Client: The target is the chemotaxis phosphatase CheX-like domain-containing protein from Desulfamplus magnetovallimortis.

Target sequence: MDMNHLIVEMTTSISEVMETMFYIPVEPQEISAIKECGFLDADEIEACRITFSGTFSGKMYLLVPEQLLSIMTENFTGEQLHQLTEEHRIGTIKEALNMIAGNTFSKIAPNTSFGLDVPEIDKRFIDELCNNGKIILVNTMDGEMAVGVHIT

Starting minibinder: MLTKEEIKELGKEYIEKVEESDDEEDVEEYEKYFHEFQKEVRELRFDTSKLSFEEREEIKEETKREMRPLLELLRELWLAVFPKIFKNR

The two are predicted to dock like this:
């Protein structure tokens, strides 16, 4: 597996998913170290992890500040902001990661069977990604978010 | 180049094909339906693809309103296709 190719296709998939499914224009940014992620000091970050398996295996991560996630959730569900529940937000970040992972692997390994486990939510995934993963910082006018990957 | 209405019909057709199939024999075909439809929706939206990040931000609310019927079909197609492609549930 060419890690650079994976990062390129993840970047493409992030842009496609965010702009087509969540209506949020994005500007992915190359990042060399987690310390460049200023949004990690935000009030609250939701952290989602999905485990994939197939020709190669690993974990993909999505880190989204709560305020940006609320906007994503409103756009995705069609519910107004005052009607959004925690269940709506959790479902949205999980489905966003499903879409990003599925789109990425369809591009890298077309016609190959991949397994995706159920996405999980845990704040400890932030440290997990920081210690082991490659990170793409994603800029939007409504805040920054991050997508990461670790091949096992 | 497909029109907005032609893209709507394509999305409905793909959803119908995926939902009519009870077998999981052709994961590749369902994956292709999703990616083809997503591509057409993206290309219609990207009639503005020459716009900068800031310009896309300026028109995003109008774009969202205009594209919503297609994006709802794309979401519906994803929900129909995803369980057949990925066995994680």

Consultant: Every structure and binding outcome here is a model's prediction, not a measurement.

Client: What happens with H35Q in the binder's second helix and E57W in its third?

Consultant: The starting design has no reliable placement on the target, so neither old residue has known contacts. Computed binding stays about level, and the candidate is just as unsettled. The parent sequence stays.

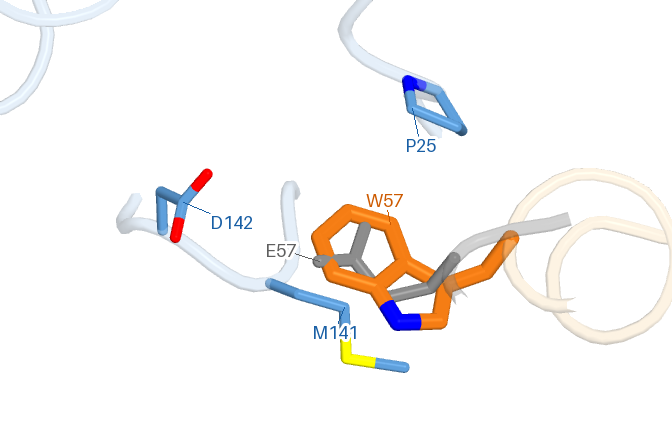
E57W near target P25, M141 and D142, with the old side chain gray, the new one orange and target residues blue. These views use one predicted model apiece and draw its polar contacts as dashes; the discussion ignores those that don't recur across predictions.

Client: And E31L in the second helix, with N88H in the tail?

Consultant: Again, neither has established partners. This candidate underperforms in silico, and without a dependable pose, contacts cannot explain why.

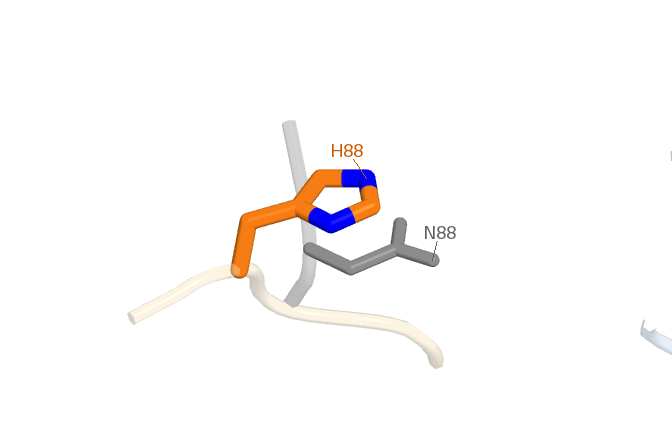
N88H in overlaid models, with no target residue near enough to draw.

Client: What about L79F alone?

Consultant: L79, in the third helix, has no assignable contacts either. Computed binding goes up, and this becomes the parent sequence. The binder now adopts a credible pose, with F79 against target F76 and E95. The larger aromatic side chain probably covers surface that leucine cannot.

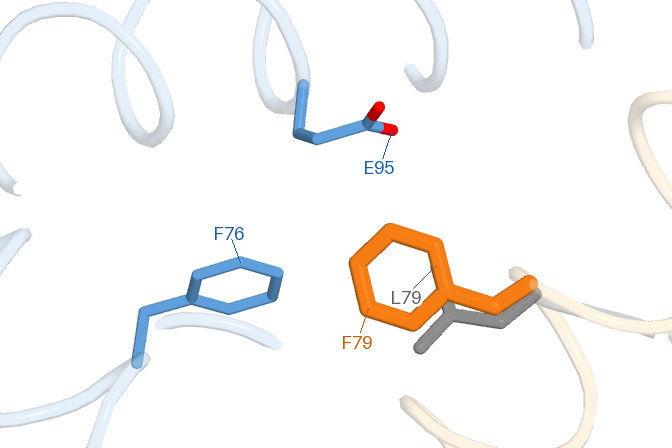
L79F with target F76 and E95.

Client: Suppose we add Q38G and L71K?

Consultant: Q38, in the second helix, grazes target E16, T20 and N103, while L71, in the third, rests on target Y23. The candidate scores below the parent sequence and loses its defined placement. Glycine may loosen the helix, or lysine may suit that spot poorly.

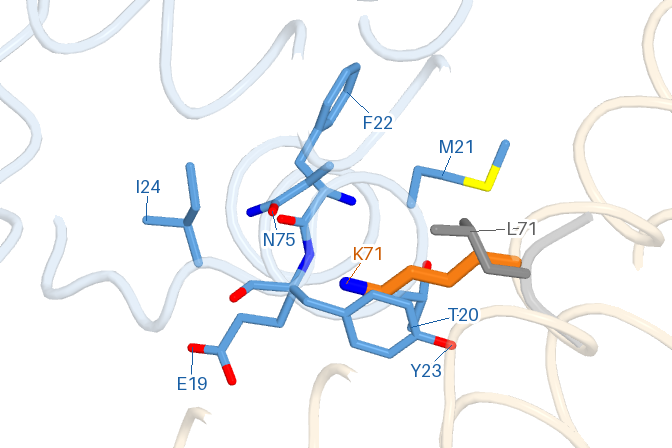
L71K overlaid on the parent's pose, near target T20, M21 and Y23.

Client: How does L71M fare with K87Q?

Consultant: Besides L71 on target Y23, this affects K87, a tail residue brushing target F114. The pair is less likely to bind, by the model. The pose becomes uncertain, and the contacts offer no clear reason for such mild substitutions to matter.

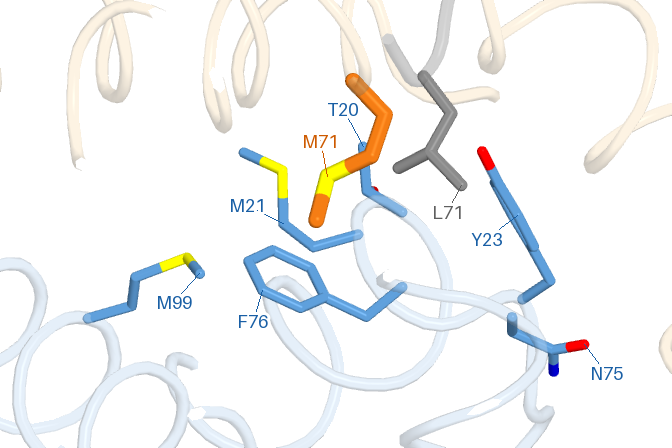
L71M with target T20, M21, Y23 and N75.

Client: What of E57R and W78Y, both in the third helix?

Consultant: E57 lies against target M141, close to the like charge of D142. W78 hydrogen-bonds to target E95 and leans on N98 and M99. Computed binding goes down sharply, with no trustworthy pose left. Tyrosine may fill tryptophan's space poorly, though this pair cannot isolate that.

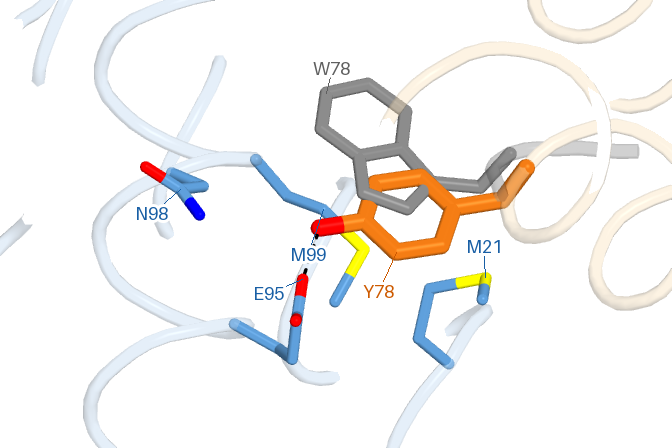
W78Y with target M21, E95, N98 and M99.

Client: And E57K with K60R?

Consultant: E57 sits near target D142, and K60, a helical turn away, forms a salt bridge with that aspartate and touches target P25. The changes are predicted to destabilize the complex, and its arrangement becomes unclear. Positive charge near an aspartate sounds favorable, but charge alone seems insufficient here.

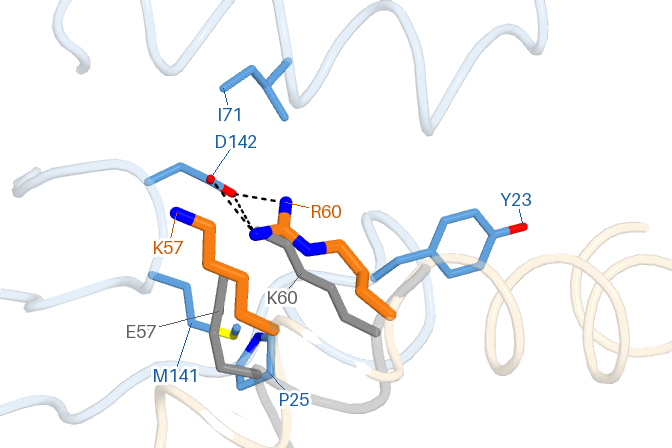
K60R and E57K with target Y23, P25, M141 and D142.

Client: What if E57K comes with R68S instead?

Consultant: E57 contacts target M141, while R68, further along the helix, only skims target N75 and G78. This one scores far below the parent sequence and finds no stable placement. Lysine at 57 is common to both declines, but is never tested alone.

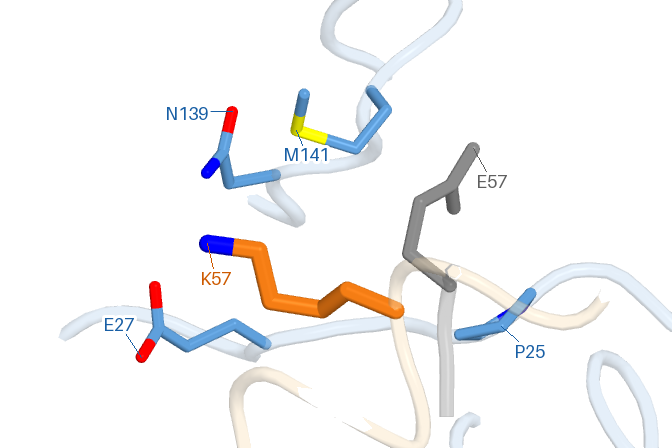
E57K overlaid on the parent's pose, near target P25, E27, N139 and M141.

Client: How about L71V and L74R?

Consultant: These third-helix leucines cover target Y23 and the T20–M21 pair, respectively. The candidate underperforms badly in silico, and the model cannot place it firmly. Arginine may bury a charge against methionine, while valine is shorter and less comfortable in helices.

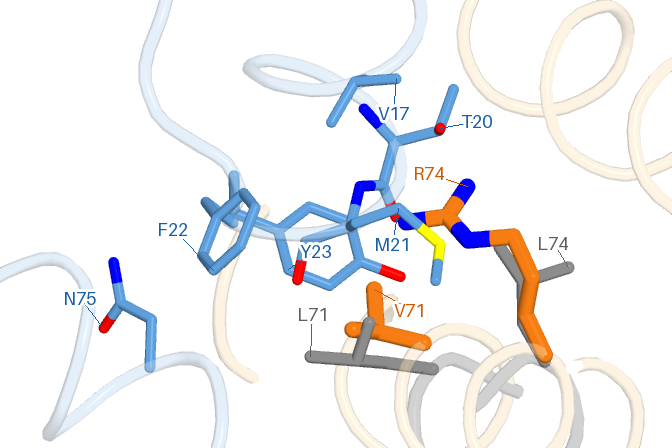
L74R and L71V overlaid on the parent's pose, near target T20, M21 and Y23.

Client: What does E57R do alongside R68E?

Consultant: The old residues touch target M141 and, lightly, N75 and G78. Computed binding hardly moves, so the parent sequence stays. The binder docks differently, however: R57 forms a salt bridge with target E95 and contacts M99, while E68 has no lasting partner. That says little about arginine beside target D142.

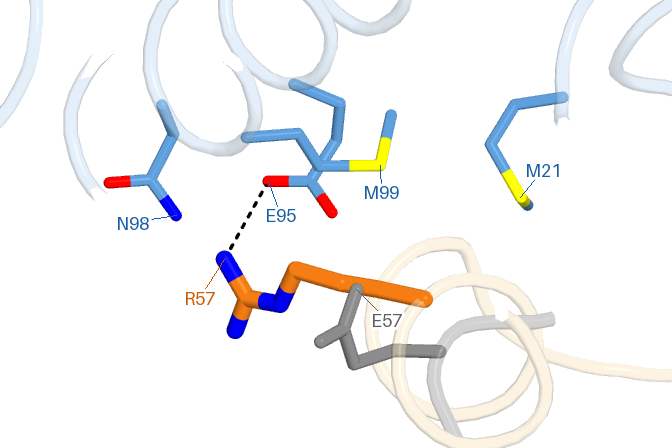
E57R with the old binder overlaid on the new pose, near target M21, E95, N98 and M99.

Client: And R75G by itself?

Consultant: From the third helix, R75 lies against target F76 and hydrogen-bonds to its backbone. The change makes the binder less likely to bind, by the model, and leaves its position doubtful. Glycine gives up both interactions and probably weakens the helix.

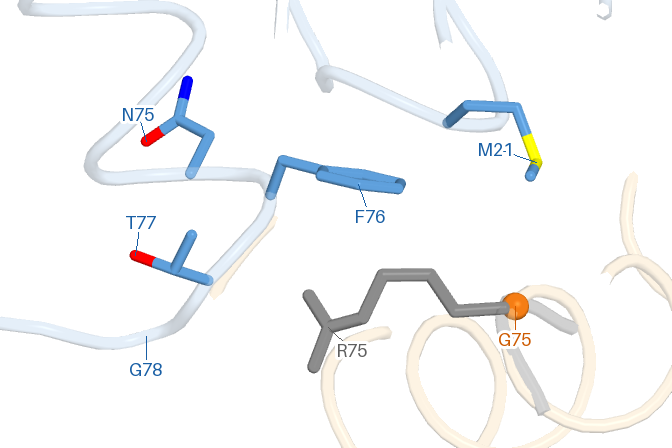
R75G overlaid on the parent's pose, near target N75, F76 and G78.

Client: Then what about R75V?

Consultant: It replaces the same arginine on target F76. The candidate scores about level with the parent sequence and is not adopted. Valine still touches F76, and binder R42 gains a salt bridge with target E16. Compared with glycine, this suggests that packing at 75 matters more than the hydrogen bond.

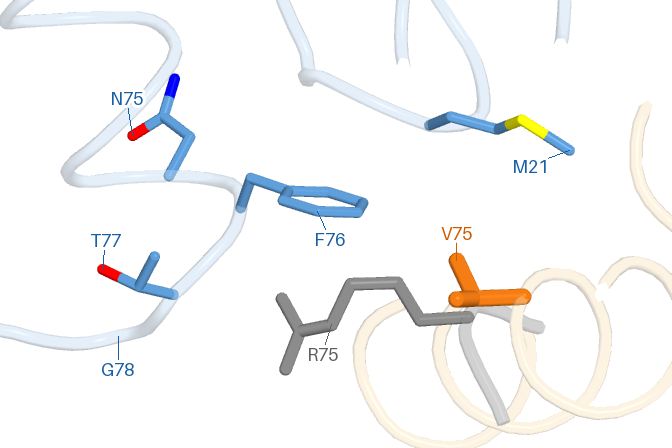
R75V with target N75, F76 and G78.

Client: What comes of L71M with F86L?

Consultant: L71 meets target Y23, and F86, in the tail, lies on target G102 and L116. Predicted binding is essentially unchanged, and the parent sequence stays. In a different pose, M71 reaches target E19 and Y23, while L86 has no persistent contact. The rearrangement prevents calling the phenylalanine dispensable.

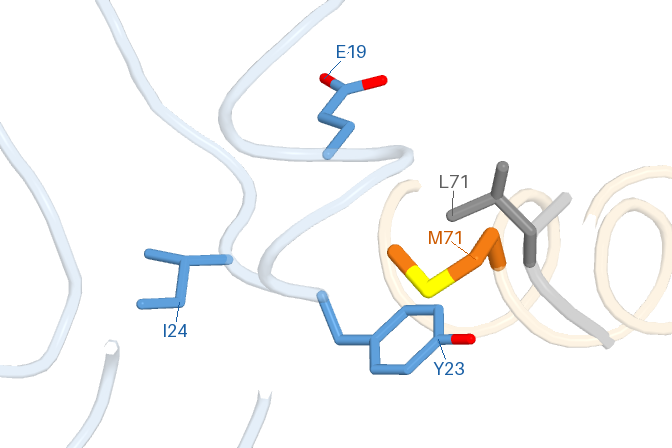
L71M with the old binder overlaid on the new pose, near target E19, Y23 and I24.

Client: And Q38M with L71R?

Consultant: Q38 lightly touches target E16, T20 and N103, and L71 sits on Y23. The pair performs much like the parent sequence in silico and is not kept. M38 remains marginal, while R71 lies along target M21 and Y23, hydrogen-bonding to Y23 and the N75 backbone. So 71 can carry a charge, perhaps when hydrogen bonds compensate.

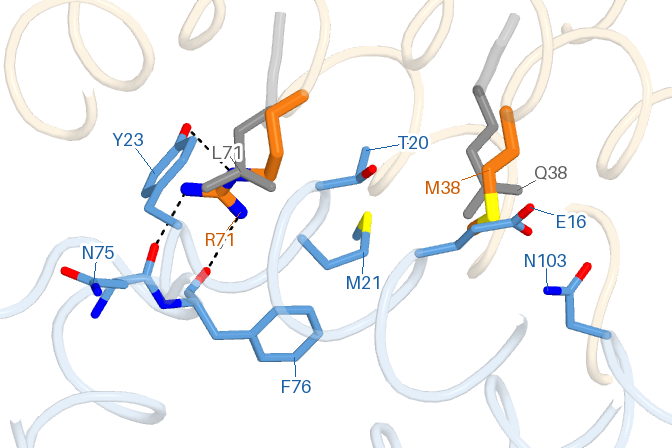
L71R and Q38M with target E16, M21, Y23, N75 and N103.

Client: What about E57Y with E72R?

Consultant: E57 is on target M141 beside the negative D142, and E72, in the same helix, has no regular partner. Computed binding goes up greatly, making this the parent sequence. Y57 packs against target P25, M141 and D142 and hydrogen-bonds to D142, while R72 stays unengaged.

Elsewhere, binder E31 and H35 pick up target S106, and H35 also meets K107. Binder R56, F79 and F82 lose packing against target E19, F76 and N98, respectively. Trading charge repulsion for a ring and a hydrogen bond plausibly explains the gain, but E72R may contribute.

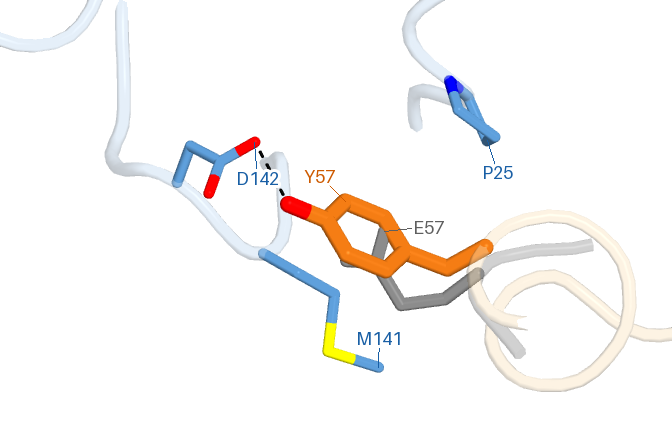
E57Y with target P25, M141 and D142.

Client: How does W78Y do alone in this background?

Consultant: W78 now nestles among target M21, N98, M99 and G102. The change is predicted to destabilize the complex severely, and no clear pose survives. This time the loss belongs to W78Y, probably because tyrosine is smaller and brings a hydroxyl toward the methionines.

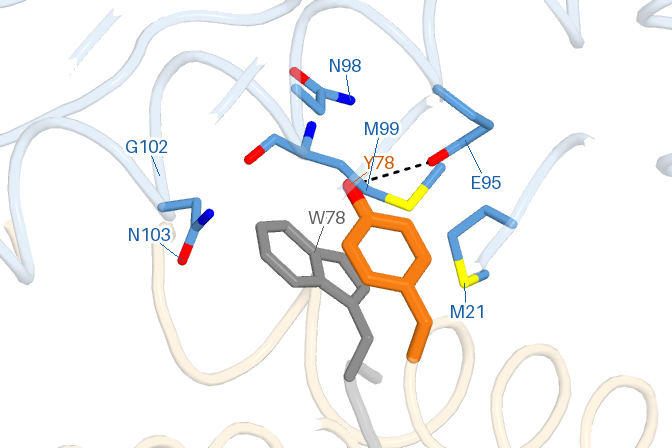
W78Y with target M21, N98, M99 and G102.

Client: And K64R with R75G?

Consultant: K64, in the third helix, lies on target Y23 and hydrogen-bonds to N75, while R75 still holds target F76. The candidate is far less likely to bind, by the model, and its docking is unresolved. R75G lowered computed binding on its own earlier, so K64R's share is unknown.

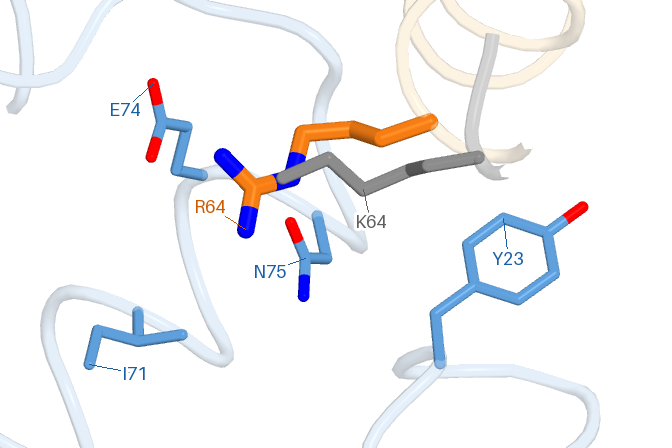
K64R with target Y23, I71, E74 and N75.

Client: What happens with H35Y and K60I?

Consultant: H35 hydrogen-bonds to target S106 and touches K107. K60 contacts target Y23 and P25 and pairs with D142. Computed binding goes down steeply, leaving no convincing pose. Isoleucine cannot form the salt bridge and tyrosine may crowd histidine's site, so either could be responsible.

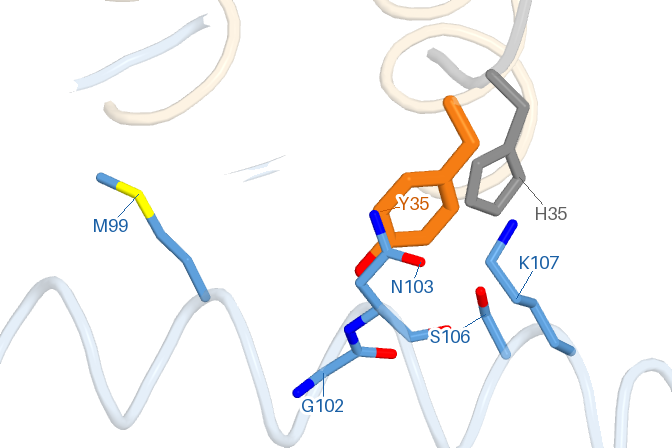
H35Y with target N103, S106 and K107.

Client: Which design comes out best, and what does this target want?

Consultant: The best carries L79F, E57Y and E72R. It has a confidently modelled interface and scores far above the start.

Final sequence: MLTKEEIKELGKEYIEKVEESDDEEDVEEYEKYFHEFQKEVRELRFDTSKLSFEERYEIKEETKREMRPLLRLLRELWFAVFPKIFKNR

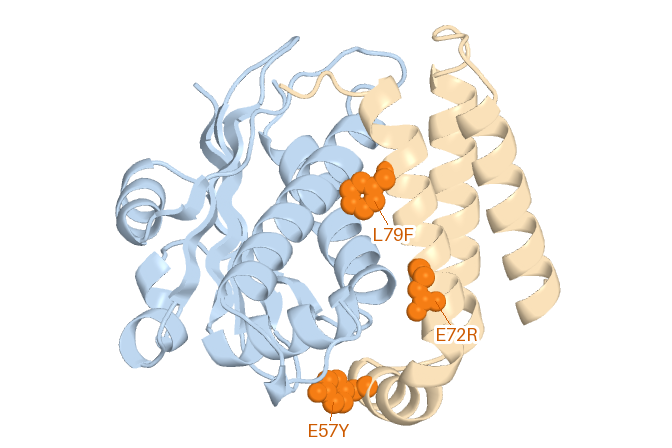
The final complex, with the target pale blue, the binder pale orange and side chains differing from the start as orange spheres.

Consultant: The predictions favor large aromatic side chains along the binder's third helix. Single changes support tryptophan at 78, against target M21 and M99, and phenylalanine at 79, beside target E95. Position 75 appears to need a side chain that packs on target F76, whether arginine or valine.

Near target P25, M141 and D142, the favored arrangement is tyrosine at 57 with lysine at 60, supplying packing, a hydrogen bond and a salt bridge. That evidence comes from paired changes, and tryptophan at 57 brought no gain alongside H35Q in the starting design.

The modelled interface also uses binder L71 and L74 over target T20, M21 and Y23, K64 at target N75, and H35 at target S106. Binder F82 and F86 flank target G102, while binder R42 and R56 pair with target E19, and R89 with target D117.

The predictions argue most directly against tyrosine at 78 and glycine at 75. On paired evidence only, they also discourage lysine at 57, arginine at 74 and replacing the lysine at 60.